# Shaping a nanobody against PTS sugar transporter subunit IIA

The target is subunit IIA of a PTS sugar transporter from Selenomonadaceae, or possibly one domain of it.

Target sequence: MKMIFVANEHLATALQESLAGYFDRPDTAAVDFCYPDHEAGTRRLAKILSEALDRNPAENFLILADTFGSTAYNETSLLLSRTGLSGRAVVVTGMNLPMAIKYYGLKDAVSLGYLHELQEDAAKESYAG

Starting nanobody (VHH): QVKLEESGGGLVQAGGSLRLSCAASERIFNTLNDAWFRQAPGAEREFVAVIVRIGGFTYYADSVKGRFTISRDNAKVTVYLQMNNLKREDTAVYFCAVSLKGPGFVSPESYNYWGQGTQVTVSS

Predicted starting complex, target first:
């Protein structure tokens, strides 16, 4: 399964680099949606998805996004819908380093459905009223 | 040189409990994943449980989920495996393992340090 970081500005690249402290040369991608040209971010994400599918037509995607409603999140969600990939991707918002470590460590050992359930549990536990 | 030592193994009746401990001979520097693996006679070493130091995340093999609990005592640099409701299928040599880096949590290749193993035997 392919893990991808998406975020406004430079957070995706920063988190990707931080993950390398815990895994040797982790196989991930990062897309920074930088103002004012967020469309460059969308094009980069589309290319990453296309290349992954060329290598493995059955590839699934685990996408960690900075926050719900960000440009990165919205463009990612729209792209997945337009390309028919929504059922083959899990998008997790509120990304941070512990989350990246958890998901990367499991991505090749668990199903997409398990990751979807794990996302729902994390969001519930992170919510404080 | 870092050495890992397991303890707490032995013979137990089905339905019983055991607690395994893993201690390091000296502190392993930097970020660690602590895990338990097991190997039954004639089988490959299989993943049992992992605890990730950053965030405290735990993950279990399906065959032990709900019965086994991994935990870590950071002050003693000790990791534990609490094994409840033991079954004959749990009979194996149990190994603790520690990772600095690797391709993931579940594969033995991800782990840099290994103990010698402790035998767990579950009788009917």
């Amino acid at each position: 399964m392919k893990m991808i970081f998406v975020a406004n500005e430079h957070l995706a690249t920063a988190l990707q680099e931080s993950l390398a402290g815990y895994f040797d040369r982790p196989d991930t991608a990062a897309v920074d949606f930088c103002y004012p040209d967020h469309e460059a971010g969308t094009r980069r994400l589309a290319k990453i998805l296309s290349e992954a599918l060329d290598r493995n037509p059955a590839e699934n995607f685990l996408i960690l996004a900075d926050t719900f409603g960000s440009t990165a999140y919205n463009e990612t969600s729209l792209l997945l819908s337009r390309t028919g990939l929504s059922g083959r991707a899990v998008v997790v918002t509120g990304m941070n380093l512990p989350m990246a470590i958890k998901y990367y460590g499991l991505k090749d050992a668990v199903s997409l459905g398990y990751l979807h359930e794990l996302q729902e549990d994390a969001a519930k536990e992170s919510y404080a009223g | 040189q870092v050495k890992l030592e397991e303890s707490g193994g032995g013979l137990v009746q089905a339905g019983g409990s055991l607690r395994l401990s893993c201690a390091a001979s000296e502190r392993i520097f930097n970020t660690l994943n602590d895990a338990w693996f097991r190997q039954a006679p004639g089988a490959e070493r299989e993943f049992v449980a992992v605890i990730v130091r950053i965030g405290g995340f735990t993950y279990y093999a399906d065959s032990v989920k709900g019965r086994f609990t991994i935990s870590r005592d950071n002050a003693k640099v000790t990791v534990y495996l609490q094994m409840n409701n033991l079954k004959r299928e749990d009979t194996a040599v149990y190994f603790c393992a520690v990772s600095l880096k690797g391709p993931g949590f579940v594969s033995p290749e991800s782990y840099n340090y290994w103990g010698q193993g402790t035998q767990v035997t579950v009788s009917s």

The site on the target includes helical residues A20 to Y22, the following loop from F23 to R25, and a largely helical surface between P98 and L118. Numbering is sequential along each chain and follows no antibody scheme. The structures here are computed, so every effect on binding is a prediction rather than a measurement.

Each step changes the template, meaning the best design so far. The first template is the starting nanobody, which cannot be placed reliably on the target.

## Step 1: F105W

If F105W is engineered into CDR3, the target is predicted to find the binder a looser partner. Neither version settles into a definite pose, so contacts cannot explain why the larger ring does worse. F105 stays.

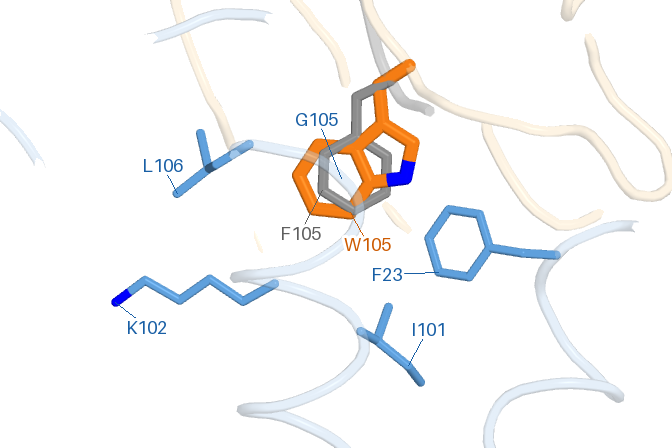
F105W beside target F23, I101, K102 and L106, with the old side chain gray, the new one orange and target residues blue. Only one of the repeated predictions is pictured each time, with dashes for its possible hydrogen bonds; the discussion ignores those that don't recur across predictions.

## Step 2: L32N

The L32N variant gains predicted affinity. The binder now has a defined placement, with N32 in CDR1 resting against target Y22. A small polar amide may suit this partly polar neighbor better than leucine does. This becomes the template.

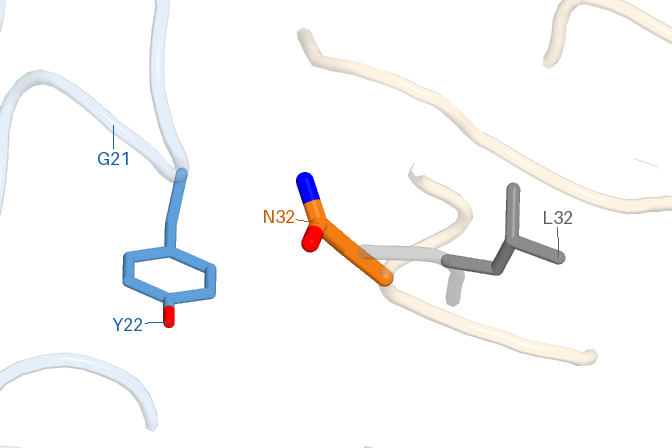
L32N next to target G21 and Y22.

## Step 3: S99M + P103R

If S99M + P103R is tested, it should come out far ahead of the template. In CDR3, P103 only grazes target F23 and Y104, whereas R103 forms a salt bridge with target D24, despite the positive R25 nearby. Binder G102 also gains a backbone hydrogen bond to D24, and F57 in CDR2 comes to lie against target L118.

Neither serine nor methionine at 99 holds a consistent target contact. That makes arginine the likelier contributor, though methionine could help by shaping the loop. Both changes are carried forward.

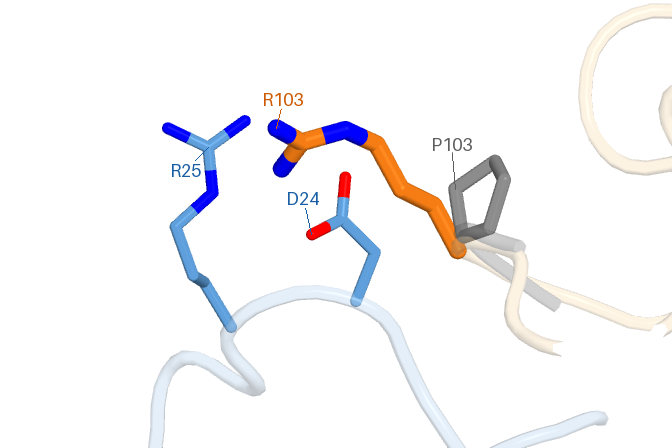
P103R beside target D24 and R25.

## Step 4: I54Y + L100M

Given I54Y + L100M, the nanobody is predicted to bind worse. I54 in CDR2 nestles among target Y22, P98 and I101, while tyrosine merely brushes Y22, and binder F57 loses target L118. The hollow seems better shaped for a compact, branched hydrophobe. Binder position 100 skims Y22 with either side chain, though its share of the loss cannot be separated. The template stands.

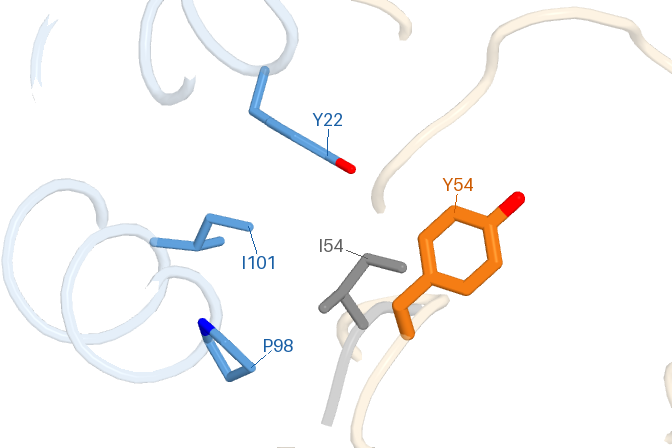
I54Y with target Y22, P98 and I101.

## Step 5: G102K

With G102K, the target is expected to find the binder a far looser partner. G102 in CDR3 pairs its backbone with that of target D24, and the lysine variant has no dependable pose. A positive charge near an aspartate looks attractive, but this close approach probably needs glycine's small size or backbone freedom. We keep glycine.

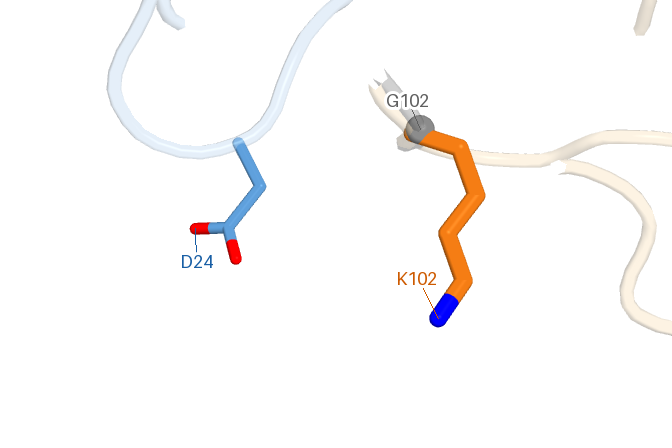
G102K next to target D24.

## Step 6: Y59R + L100Y

The Y59R + L100Y variant suffers a large loss of predicted affinity and no longer docks convincingly. In the template, Y59 in CDR2 covers target L106, V110 and Y114, a hydrophobic patch that would offer little to a charged arginine. L100 has only a glancing contact to lose, but a ring there could crowd CDR3, so either change may contribute. Both are dropped.

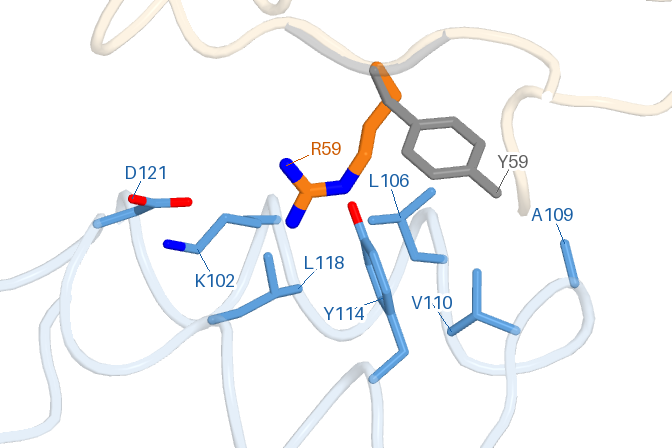
Y59R laid onto the template's pose, near target L106, V110 and Y114.

## Step 7: G104L + F105I

If tested, G104L + F105I should fall far behind the template. Binder F105 packs among target F23, I101, K102, G105 and L106 and makes a backbone hydrogen bond with G105, while binder G104 lightly touches F23 and G105. The variant has no reliable placement. Isoleucine may fail to fill the ring's space, and leucine may strain the adjoining turn. Neither is kept.

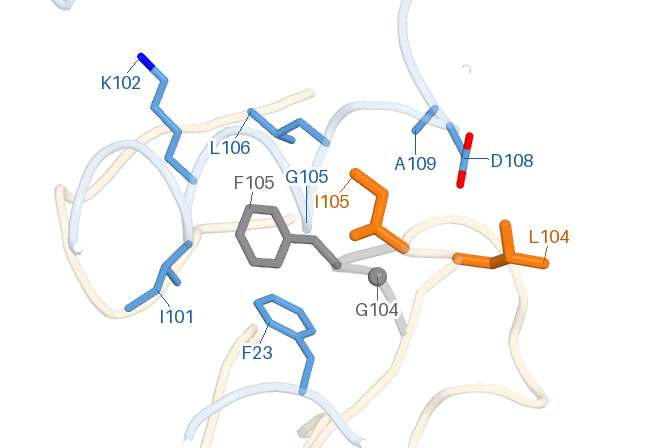
G104L + F105I with target F23, I101, K102, G105 and L106.

## Step 8: G102L

If the binder is given G102L, it is expected to bind far worse. The defined pose disappears, and with it the backbone bond to target D24. Since a charged and a hydrophobic side chain both fail here, the trouble appears to be bulk or backbone geometry rather than charge. The template is unchanged.

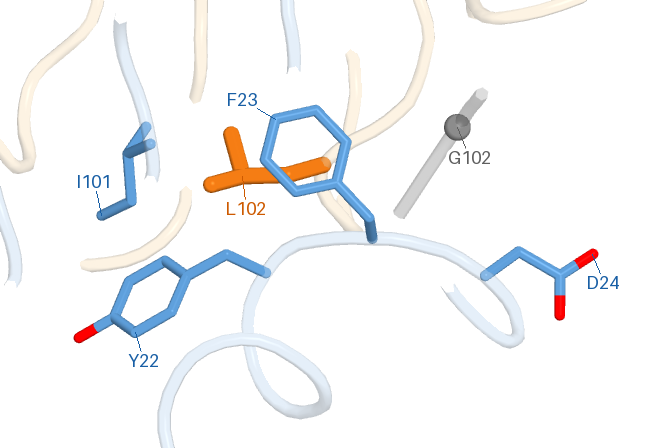
G102L laid onto the template's pose, beside target Y22, F23, D24 and I101.

## Step 9: G55H + L100R

Engineering in G55H + L100R is predicted to make the binder a looser partner. G55 in CDR2 scarcely reaches target P98, whereas histidine packs against it and hydrogen-bonds to its backbone. However, binder I54 loses its own hold on P98, so the new contact may come at a neighbor's expense. R100 grazes target Y22 much as leucine does, and the effect of its charge is unresolved. Both changes are set aside.

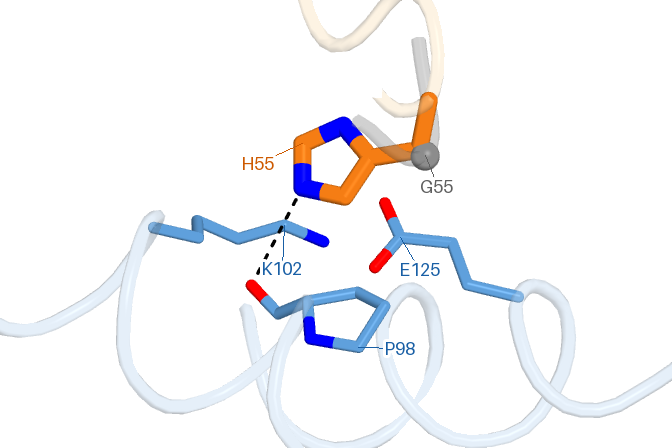
G55H with target P98, K102 and E125.

## Step 10: G55Y + K101N

The G55Y + K101N variant loses a great deal of computed affinity, and its position on the target becomes uncertain. In the template, K101 in CDR3 lies along target G21 to D24 and hydrogen-bonds to the backbone of A20. Asparagine is probably too short to do both jobs, and tyrosine at 55 may add crowding near target P98. The template stays.

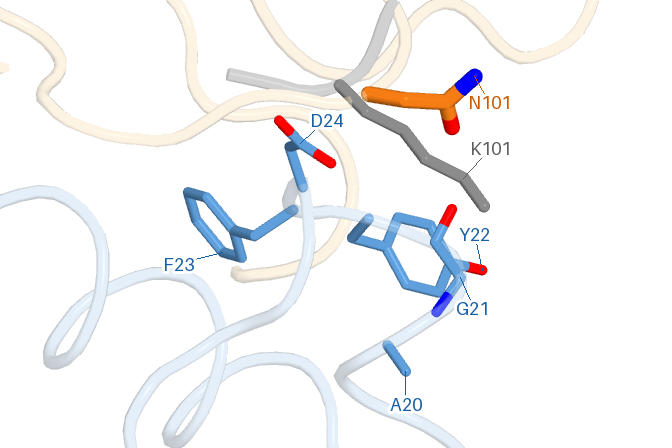
K101N laid onto the template's pose, along target A20 to D24.

## Step 11: G55S + F57A

G55S + F57A should come out far behind the template. Binder F57 lies across target K102, L106 and L118, a surface that alanine's methyl group could hardly cover, and the variant finds no convincing pose. Losing the ring is a plausible cause, although every variant that replaces G55 also does worse, so serine may share the blame. Neither change is retained.

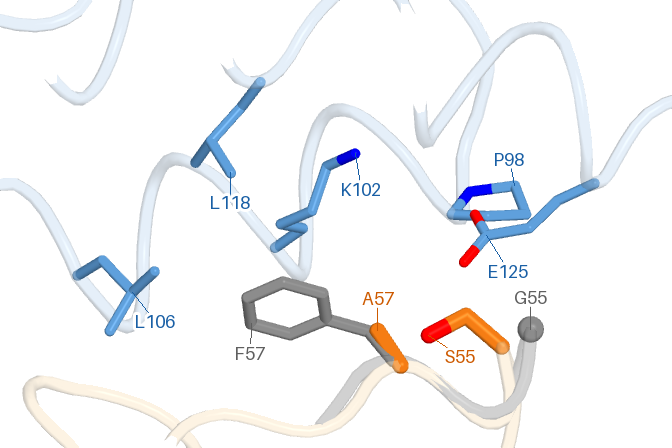
G55S + F57A laid onto the template's pose, with target P98, K102, L106 and L118.

## Step 12: N32L

With N32L, the nanobody is expected to bind worse. Leucine packs against target Y22 and F23, but the template's asparagine both touches Y22 and hydrogen-bonds to its backbone. This reversal agrees with step 2 and suggests that the polar bond is worth more than the extra hydrophobic contact. N32 remains.

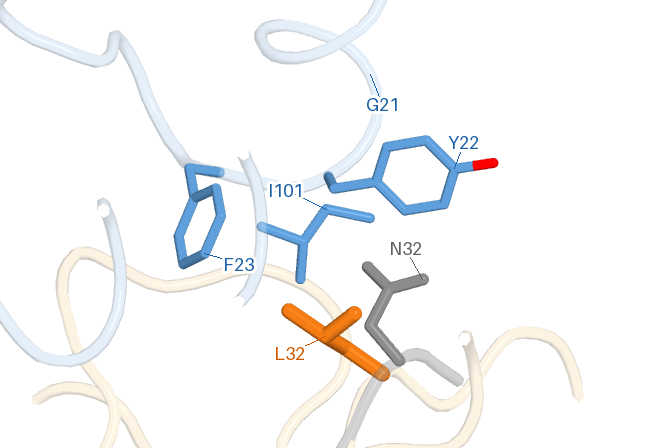
N32L with target G21, Y22, F23 and I101.

## Step 13: R103P + F105L

If R103P + F105L is introduced, the target is predicted to find the binder a much looser partner. Proline gives up the salt bridge to target D24 and only skims F23 and Y104. Leucine keeps the backbone bond to target G105 and packs against G105 and L106, but lets go of F23, I101 and K102. Either loss could matter, and both changes are discarded.

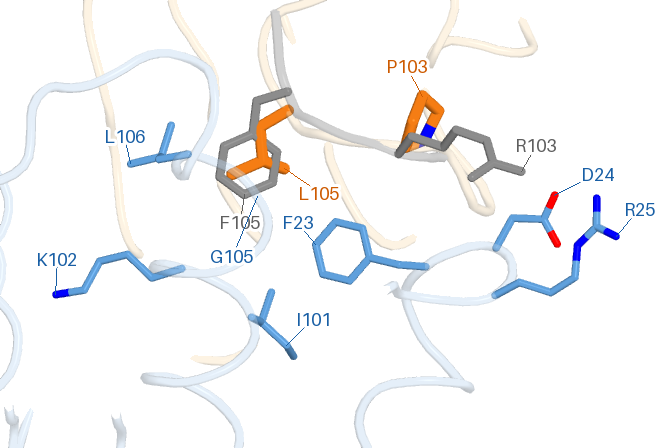
R103P + F105L with target F23, D24, R25, I101, G105 and L106.

## Step 14: N33A + G104N

The N33A + G104N variant gains modeled affinity. Position 33 in CDR1 has no persistent target contact before or after, and N104 just brushes target G105, where glycine brushes both F23 and G105. These contacts do not explain the gain, which might come from loop conformation. Both changes enter the template.

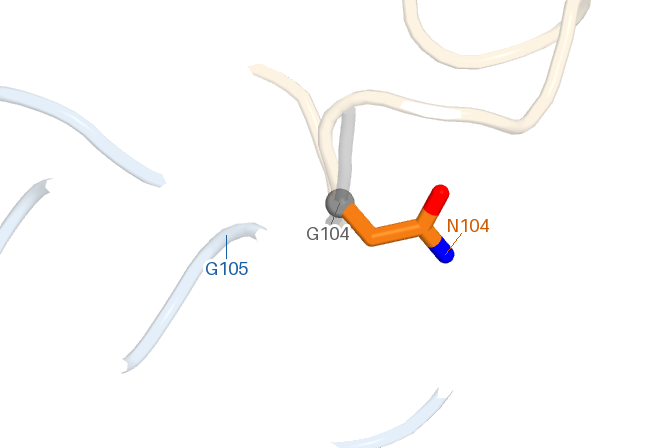
G104N next to target G105.

## Step 15: F57W + K101Y

If F57W + K101Y is tested, it should finish far behind the new template. W57 meets the same target residues as phenylalanine: K102, L106 and L118. Y101 retains target G21 and Y22 but loses F23 and the hydrogen bond to A20, while binder F105 loses target L106. Replacing lysine is the more visible cost, but the bulkier tryptophan could also disturb F105, since both positions contact L106 in the template. Neither change is adopted.

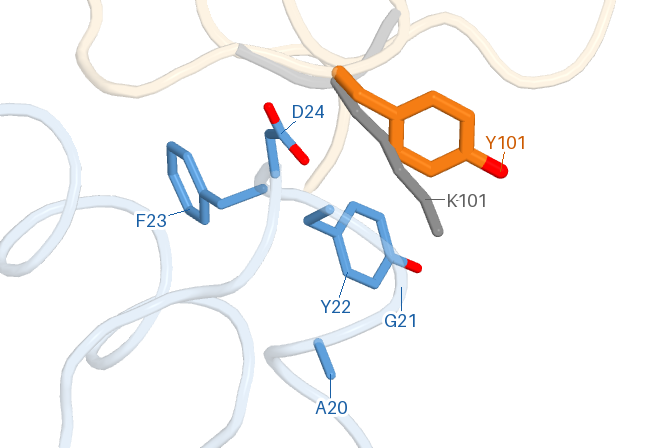
K101Y along target A20 to D24.

## The resulting design

The best design is the template from step 14, carrying L32N + N33A + S99M + P103R + G104N. It is predicted to bind far better than the starting nanobody, and its interface is modeled with confidence.

Final sequence: QVKLEESGGGLVQAGGSLRLSCAASERIFNTNADAWFRQAPGAEREFVAVIVRIGGFTYYADSVKGRFTISRDNAKVTVYLQMNNLKREDTAVYFCAVMLKGRNFVSPESYNYWGQGTQVTVSS

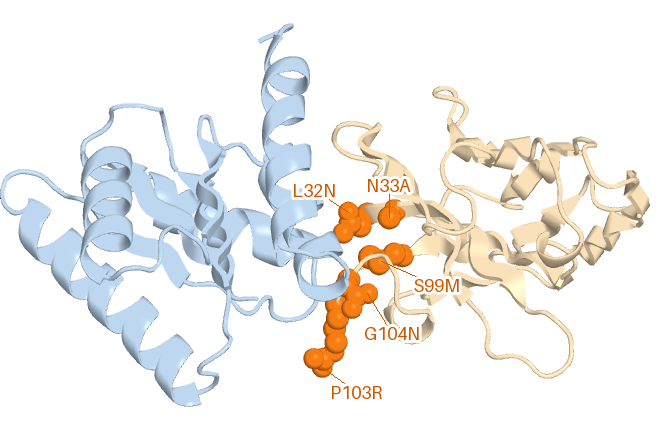
The final complex, with the target pale blue, the binder pale orange and side chains that differ from the start as orange spheres.

## What this target wants from a binder

On the target's helical surface, the predictions favor well-fitted hydrophobic side chains: a branched I54 against target Y22, P98 and I101, and aromatic F57 and Y59 over the region around target L106. Binder F105 spans the site from target F23 to L106, and no variant with tryptophan, isoleucine or leucine there does as well.

Along target A20 to D24, they favor hydrogen bonds to the backbone, supplied by the binder's N32 amide, long K101 side chain and G102 main chain. Arginine is the favored residue at binder 103, although it is never changed alone, and its salt bridge to D24 is not evident in the final model, where it remains near target R25. Binder M99, A33 and N104 arrive in favorable pairs, with their individual roles unclear.

The clearest thing to avoid is a bulky side chain at binder 102. The paired changes also argue against removing the aromatic rings, enlarging I54, or replacing G55, L100 or K101. Above all, the predictions favor preserving the backbone bonds and close packing, even when a replacement offers a new contact.